The target was a transcriptional regulator, or possibly one domain of it, with this sequence: MAERASHRVAPEHTHPDDVPVQTALAALADPVRVTLVRELADSAEWTRSCGSFDVPVGKAALSHHFAVLRGAGLVEQRDEGPKRVNRLRREEFEARFPGLLDLVLRADRAH

Its binding site was mostly helical. One stretch included Ala29 and Arg33, with the loop residue Asp30 between them. Another ran from a loop at Pro56, Val57 and Gly58 into a helix spanning Lys59 to Gly71.

The binder was a nanobody, numbered sequentially along its chain, that started from this sequence: EVQLVESGGGLVQPGGSLRLSCAASGFTISKNIMSWVRQAPGKGLEWIGEIDTDGNLYYNPSLKSLVTISRDNSKNTLYLQMNSLRAEDTATYYCTALVPPEGDPYSFMTYWGQGTTVTVSS

Structure prediction before any mutation:
């Protein structure tokens, strides 16, 4: 947890307006990423660090999953001291892809 | 197409050892993040460990003394060696891979094998 600010260069993000629909669909097709998005949706913005999620993946795989989410316009990250915290870009993503995120999160709950 | 096929599960006595194999096809295991995950009956998924593209190994701290992950790149096969097995290690063991179709970093997908069942019982 006590990670030094090794991520001084801000992570790259794609705004949902610039995301092709296939990219958004691919990002939401992976069960690990749906779990990450759901946990963010259930949390206050900027309160969850990358290591706090209940997913069966290690640090290397998790880094790739977050890169996919940032590139799909679903997640925004920022550095708060030694921590990198996350926000679900729910409003921006909904404006770009009306109903898509809610459909995915609602359907997955039926398991 | 990406496929993962686990094998080597079965019945083993407490204290015993077992080596699981995961034969991969449709991609090169040395160029992708590979991992082992298990699910005990009625429980959630538990991450065991991973090997990254540089060959670095990472383990669940609670399992690190009991398991060893390795790979044989010439056979495109991932291995999980388990020692000193206990009843709580009874689970279905899954091999997973994080693979980008056509190399697109925004399309990484987690692929799962069908699993192999390990039962630790006297």
């Amino acid at each position: 947890m006590a990670e030094r600010a090794s991520h001084r260069v801000a992570p790259e993000h794609t705004h949902p307006d610039d995301v092709p629909v296939q990219t958004a669909l691919a990002a939401l097709a992976d069960p690990v990423r749906v779990t990450l998005v759901r946990e963010l949706a259930d949390s206050a913005e900027w309160t969850r660090s990358c290591g706090s999620f209940d997913v069966p993946v290690g640090k290397a795989a998790l880094s790739h999953h977050f890169a996919v989410l940032r590139g799909a316009g679903l997640v925004e990250q920022r550095d708060e001291g030694p921590k990198r915290v996350n926000r679900l870009r729910r409003e921006e993503f909904e404006a770009r892809f009306p109903g898509l995120l809610d459909l995915v999160l609602r359907a997955d709950r039926a398991h | 197409e990406v496929q993962l096929v686990e094998s080597g599960g079965g019945l083993v006595q407490p204290g015993g050892s077992l080596r699981l194999s995961c034969a991969a096809s449709g991609f090169t295991i040395s160029k992708n993040i590979m991992s082992w995950v298990r699910q005990a009956p009625g429980k959630g998924l538990e991450w065991i460990g991973e090997i990254d593209t540089d060959g670095n190994l990472y383990y669940n701290p609670s399992l690190k003394s009991l398991v060893t992950i390795s790979r044989d790149n010439s056979k495109n096969t991932l291995y999980l060696q388990m020692n000193s097995l206990r009843a709580e290690d009874t689970a279905t063991y899954y091999c997973t891979a994080l693979v980008p179709p056509e190399g697109d970093p925004y399309s990484f997908m987690t692929y799962w094998g069908q699993g192999t069942t390990v039962t630790v019982s006297s």

Its framework residues Leu45 and Trp47 lay against the target's Pro56 loop, while Ile33 in CDR1 and Glu50 in CDR2 met the adjoining helix. CDR3 bridged the two stretches through Leu98, Phe108, Met109 and Thr110.

All structures and binding effects described here were computed, not measured. Each variant was made from the best design so far, called the reference, and compared with it.

## Variant 1: positions 109 and 110

Changing the binder's methionine 109 and threonine 110 both to valine made predicted affinity fall sharply. Met109 had rested on the target's Ala29 and Asp30, while Thr110 had hydrogen-bonded to Asp30 and His65. Valine lacks both methionine's reach and threonine's hydroxyl. No reliable complex emerged, and the two effects could not be separated here.

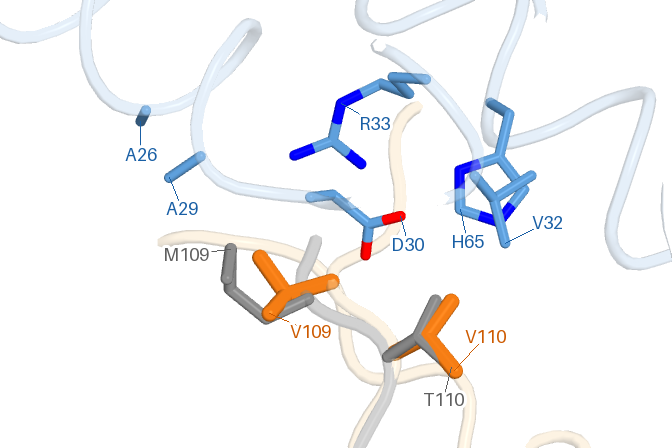
Methionine 109 and threonine 110 to valine, overlaid on the reference pose, with old side chains gray, new ones orange and target residues, including Ala29, Asp30 and His65, blue. These views use one predicted model apiece and draw its polar contacts as dashes; the text counts only contacts that most of the models share.

## Variant 2: position 110

Threonine 110 to asparagine was predicted to weaken binding greatly. Asparagine is also polar, but its longer side chain probably could not reproduce the hydroxyl's bonds to the target's Asp30 and His65. The binder's placement became uncertain.

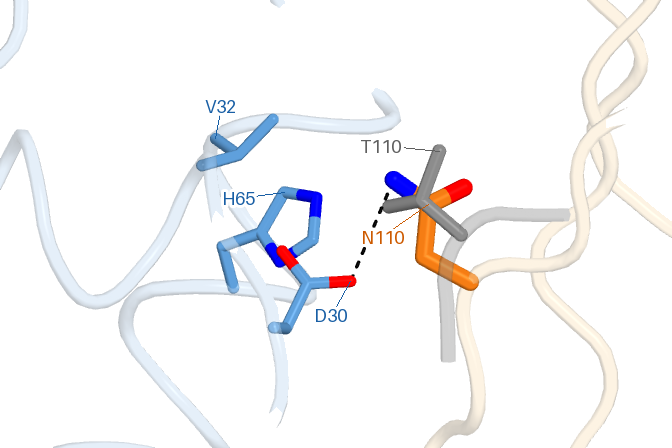
Threonine 110 to asparagine, beside the target's Asp30, Val32 and His65.

## Variant 3: position 50

Glutamate 50 to asparagine underperformed badly in silico. Glu50 had lain against the target's Gly58 and hydrogen-bonded to the backbone of Ala60. The first turn of a helix exposes backbone NH groups that suit a carboxylate, which may explain why the shorter, neutral asparagine gave no dependable pose.

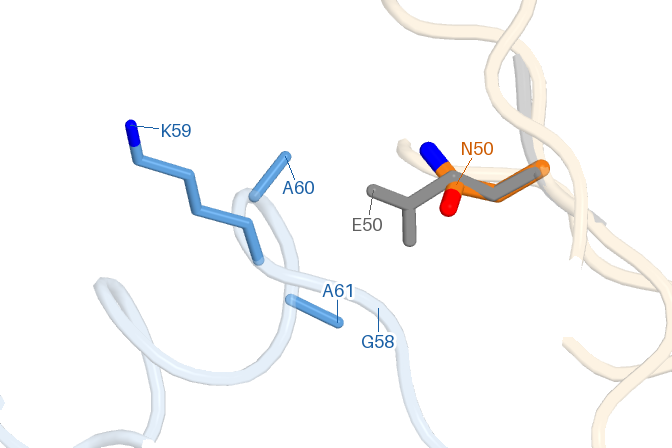
Glutamate 50 to asparagine, overlaid on the reference pose near target residues Gly58 to Ala61.

## Variant 4: position 110

With threonine 110 changed to alanine, predicted affinity fell steeply. Alanine could in principle keep the backbone hydrogen bond to the target's Asp30, but not the side-chain bonds to Asp30 and His65. The backbone alone seemed insufficient, as no convincing complex was modelled.

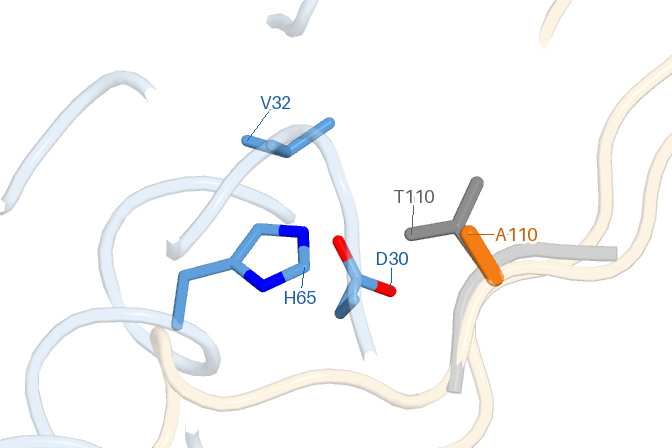
Threonine 110 to alanine, overlaid on the reference pose near the target's Asp30 and His65.

## Variant 5: position 106

Tyrosine 106 to leucine was predicted to strengthen binding, and this variant became the reference. Both side chains only grazed the target's Val68, so the contacts did not explain the gain. A smaller aliphatic residue in this part of CDR3 may simply have fitted more easily beside the helix.

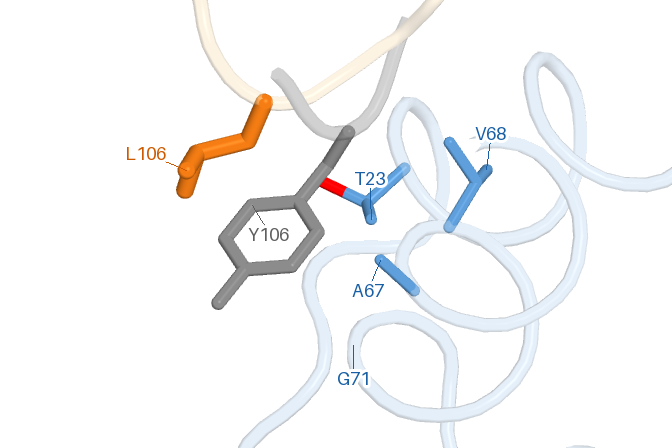
Tyrosine 106 to leucine, beside the target's Thr23, Val68 and Gly71.

## Variant 6: position 110

Threonine 110 to valine, this time alone, was expected to reduce affinity severely. In the new reference, Thr110 bonded to the target's Asp30 through both backbone and side chain. Valine has nearly the same shape, with a methyl replacing the hydroxyl, so the lack of a reliable pose pointed to the hydroxyl as the feature that mattered.

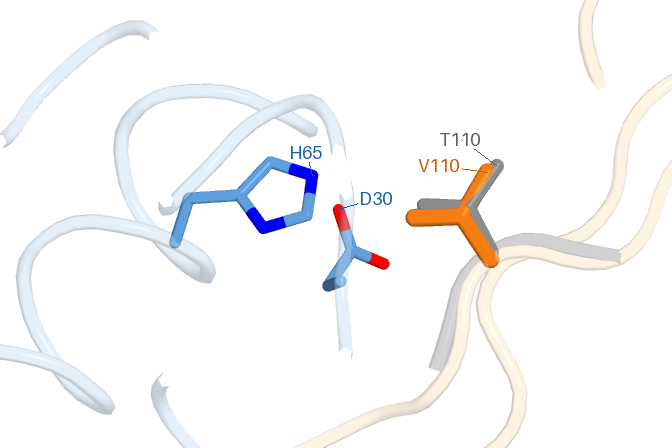
Threonine 110 to valine, overlaid on the reference pose near the target's Asp30 and His65.

## Variant 7: position 110

Threonine 110 to asparagine, now alongside Leu106, again underperformed by a wide margin in silico. The binder could not be placed with confidence, suggesting that the gain at position 106 did not compensate for disturbing the bonds to the target's Asp30.

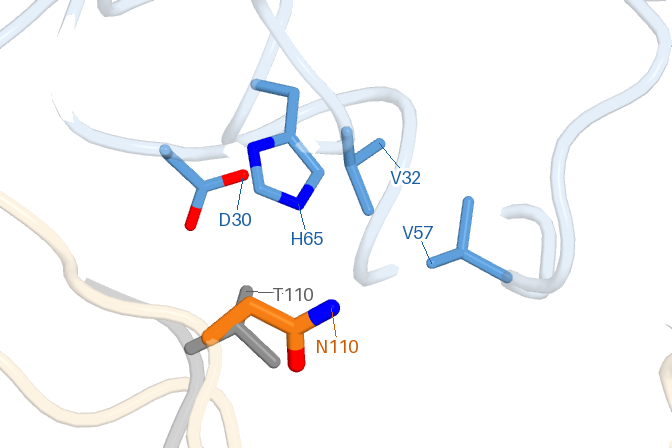
Threonine 110 to asparagine, beside the target's Asp30, Val57 and His65.

## Variant 8: positions 58 and 108

Predicted affinity rose when tyrosine 58 to aspartate was combined with phenylalanine 108 to alanine, and both were carried forward. Tyr58 in CDR2 had made no lasting contact, whereas Asp58 brushed the target's Lys59, a plausible charge attraction. Ala108 gave up the ring's packing on the target's His64 but kept the backbone hydrogen bond to Arg33.

Elsewhere, the binder's Leu98 gained contact with the target's His65, and Glu50 lost a hydrogen bond to the target backbone at Gly58. This variant alone could not apportion the credit.

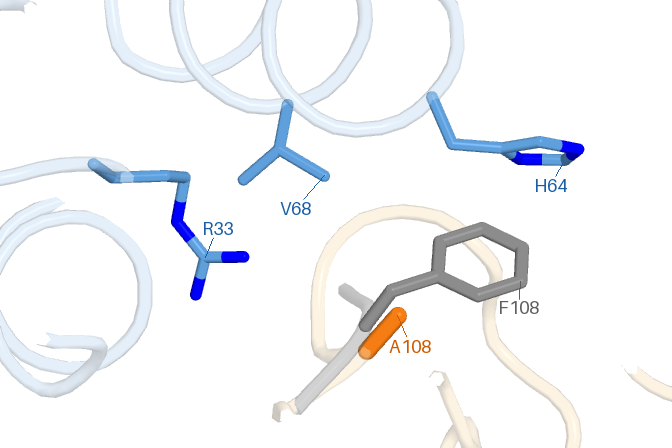
Phenylalanine 108 to alanine, beside the target's Arg33, His64 and Val68.

## Variant 9: position 50

Glutamate 50 to aspartate was predicted to weaken binding drastically. Glu50 had packed against the target's Gly58 and Ala60 and bonded to the backbone of Lys59 and Ala60, but Asp50 merely skimmed Gly58 and Lys59. Because the charge was unchanged, the likely cause was reach: aspartate is one methylene shorter.

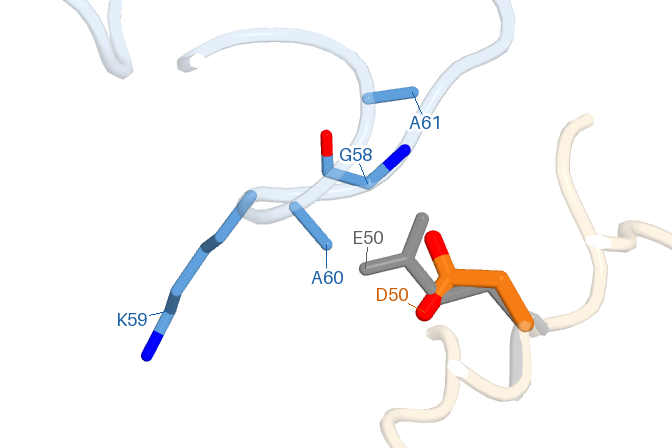
Glutamate 50 to aspartate, beside target residues Gly58 to Ala61.

## Variant 10: position 106

Returning leucine 106 to tyrosine made predicted affinity fall. Leucine had lightly touched the target's Ala67, Val68 and Gly71, while tyrosine pressed more firmly on Val68. The contacts offered no clear cause, but the preference for leucine agreed with variant 5.

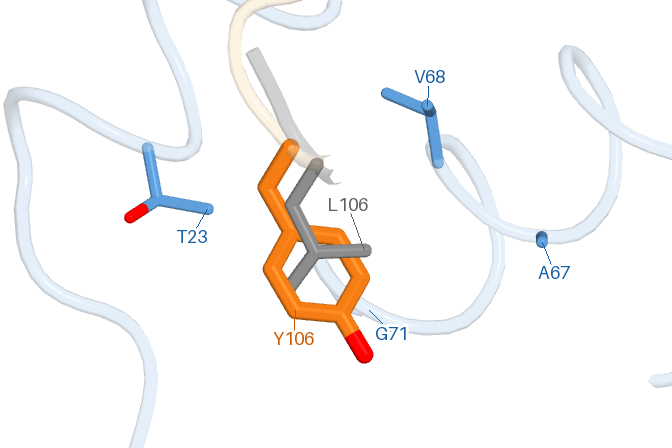
Leucine 106 to tyrosine, beside the target's Ala67, Val68 and Gly71.

## Variant 11: positions 98 and 108

Leucine 98 to aspartate, paired with alanine 108 to proline, underperformed heavily in silico. Aspartate put a charge where leucine had nestled against the target's Ala61, His64 and His65. Proline, which restricts the backbone and has no NH, may have disrupted the bond to the target's Arg33. Either could explain why no credible pose remained.

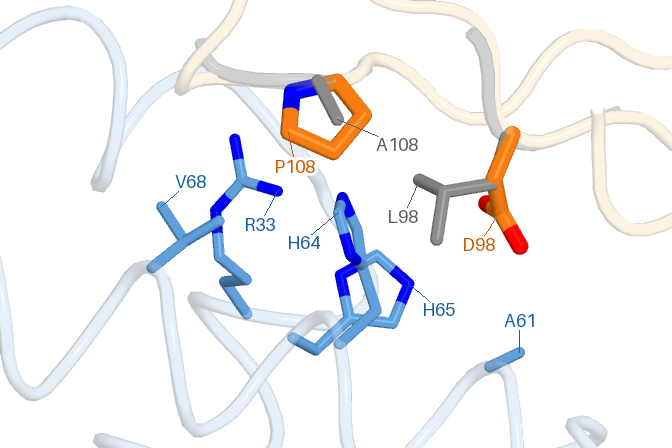
Leucine 98 to aspartate and alanine 108 to proline, beside the target's Arg33, Ala61, His64 and His65.

## Variant 12: position 58

Aspartate 58 to phenylalanine was expected to reduce affinity. The light contact with the target's Lys59 disappeared, and phenylalanine, like the original tyrosine, found no consistent partner. This supported a contribution from Asp58, possibly electrostatic, without settling what Ala108 had added.

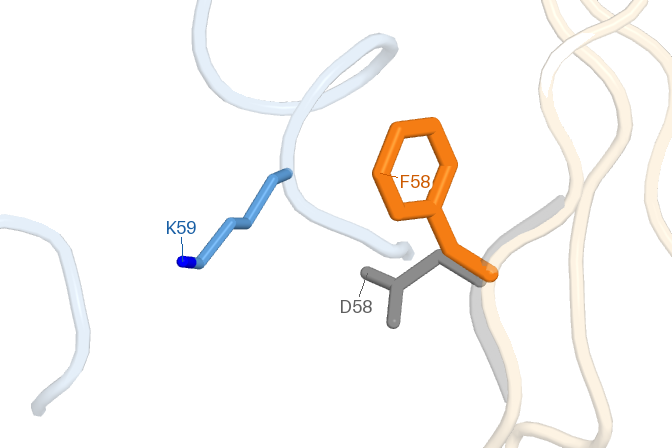
Aspartate 58 to phenylalanine, beside the target's Lys59.

## Variant 13: position 50

A large fall in predicted affinity followed the substitution of glutamate 50 to tyrosine. The bulky, neutral ring presumably could not replace a carboxylate against the target backbone at Lys59 and Ala60, and the modelled complex was unreliable.

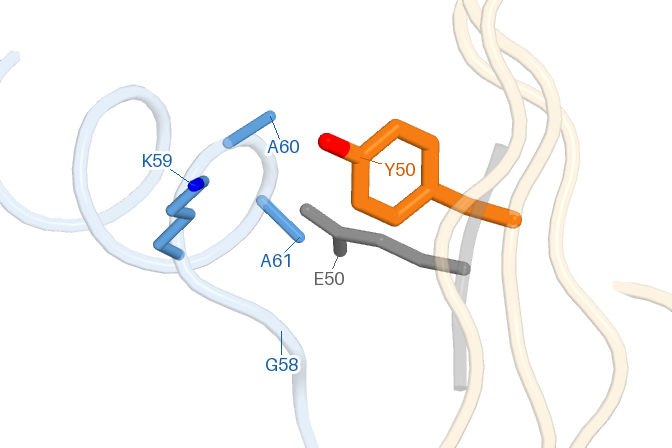
Glutamate 50 to tyrosine, beside target residues Gly58 to Ala61.

## Variant 14: positions 50 and 105

Together, glutamate 50 to leucine and proline 105 to alanine were predicted to weaken binding greatly. No clear binding mode remained. Leucine's side chain cannot accept hydrogen bonds from the target backbone, making it a likely cause. Pro105 had only grazed the target's Val68, but its loss may also have mattered.

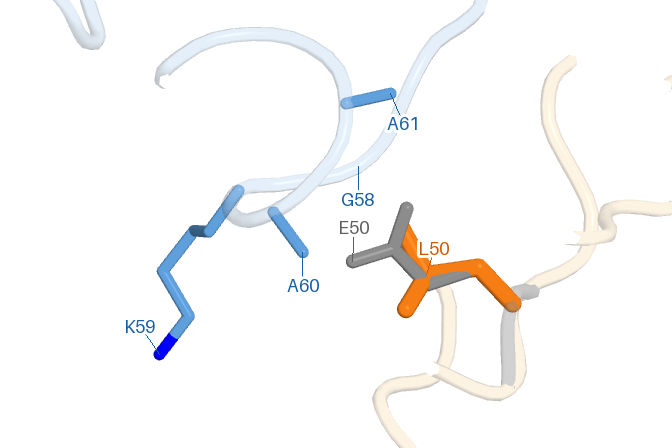
Glutamate 50 to leucine, overlaid on the reference pose near target residues Gly58 to Ala61.

## Variant 15: position 105

Proline 105 to isoleucine underperformed the reference in silico. Isoleucine packed against the target's His64, whereas proline had only brushed Val68. The contacts therefore did not account for the loss, which may have reflected proline's role in shaping CDR3.

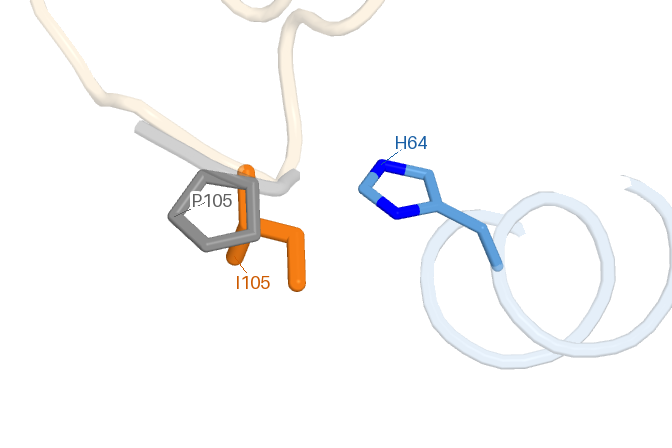
Proline 105 to isoleucine, beside the target's His64.

## Variant 16: position 105

Changing proline 105 to glycine made predicted affinity fall sharply. Losing a faint contact with the target's Val68 hardly explained why the whole pose became uncertain. Glycine is the most flexible residue and proline the most constrained, so a loosened loop was the likelier reason, consistent with isoleucine's milder effect.

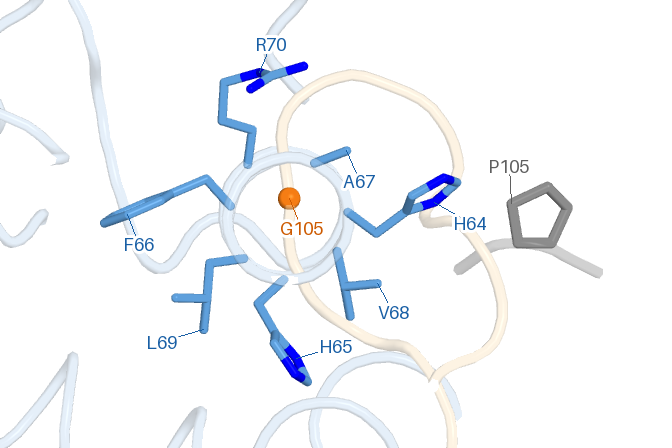
Proline 105 to glycine, overlaid on the reference pose near target residues His64 to Arg70.

## Variant 17: position 50

Glutamate 50 to lysine was expected to reduce affinity severely. The substitution reversed the charge facing the backbone NH groups of the target's Lys59 and Ala60. Lysine's side chain donates hydrogen bonds where an acceptor was apparently needed, and no trustworthy complex resulted.

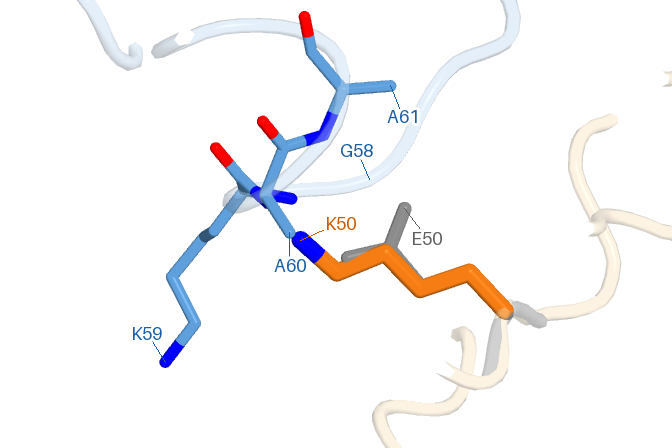
Glutamate 50 to lysine, overlaid on the reference pose near target residues Gly58 to Ala61.

## Variant 18: position 100

Proline 100 to leucine outperformed the reference in silico and was kept. Pro100 had made no persistent contact, but Leu100 settled against the target's His64. The binder's Leu106 also packed more closely on the target's Val68 and Gly71, suggesting that the substitution both added nonpolar surface and helped CDR3 lie along the helix.

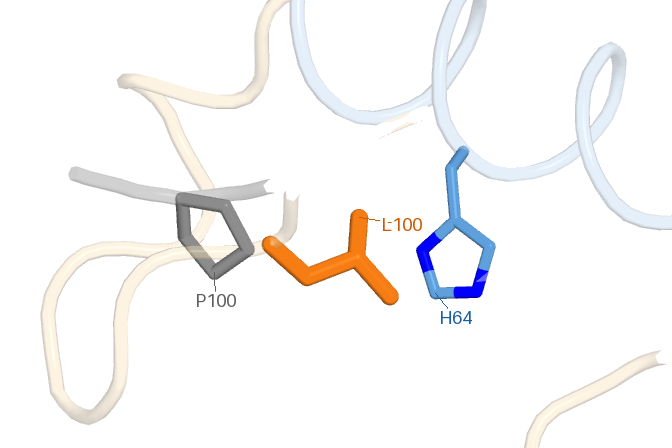
Proline 100 to leucine, beside the target's His64.

## Variant 19: position 106

Leucine 106 to isoleucine was predicted to weaken binding. Leucine had rested on the target's Thr23, Val68 and Gly71, and isoleucine kept only Thr23 and Gly71. The two residues are isomers, so the position of the branch probably decided the fit against Val68.

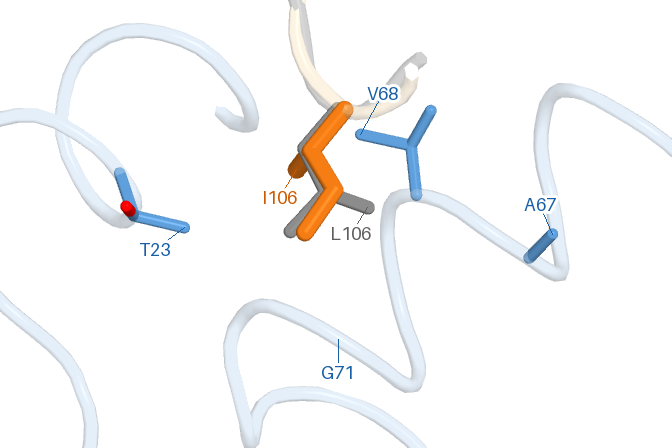
Leucine 106 to isoleucine, beside the target's Thr23, Val68 and Gly71.

## What the predictions favored

Variant 18 was the best overall and far outperformed the start in silico. It carried tyrosine 58 to aspartate, proline 100 to leucine, tyrosine 106 to leucine and phenylalanine 108 to alanine.

Its sequence was: EVQLVESGGGLVQPGGSLRLSCAASGFTISKNIMSWVRQAPGKGLEWIGEIDTDGNLDYNPSLKSLVTISRDNSKNTLYLQMNSLRAEDTATYYCTALVLPEGDPLSAMTYWGQGTTVTVSS

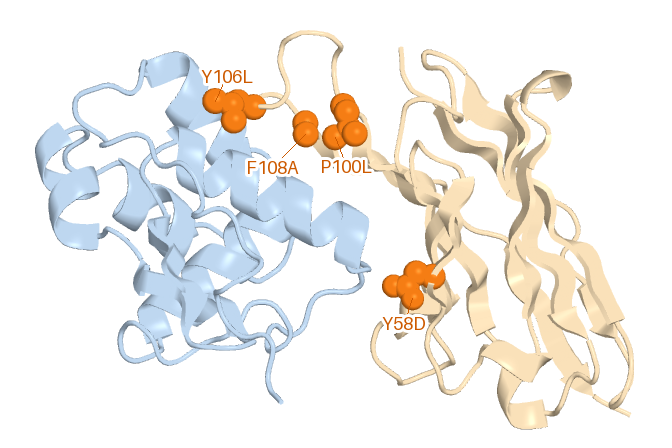
The final complex, with the target pale blue, the binder pale orange and side chains that differ from the start as orange spheres.

The predictions favored a binder with precise polar anchors: glutamate at 50, long enough to bond to the target backbone from Lys59 to Ala61, and threonine at 110, offering its hydroxyl to the target's Asp30. Every replacement tried at either position was heavily penalized, even the conservative ones.

Around those anchors, they favored nonpolar packing, with leucines at 98, 100 and 106 along the target helix from Ala61 to Gly71. The binder's Ile33, Val37, Leu45, Trp47 and Trp112 covered the start of that helix and the Pro56 loop but were never varied, and Met109 was never changed alone. Aspartate was preferred at 58, near the target's Lys59, and alanine sufficed at 108, where the backbone made the hydrogen bond.

Besides altering the anchors, the changes to avoid were an aromatic ring at 58, tyrosine or isoleucine at 106, and the loss of Pro105. Aspartate at 98 and proline at 108 were also disfavored, though tested only as a pair.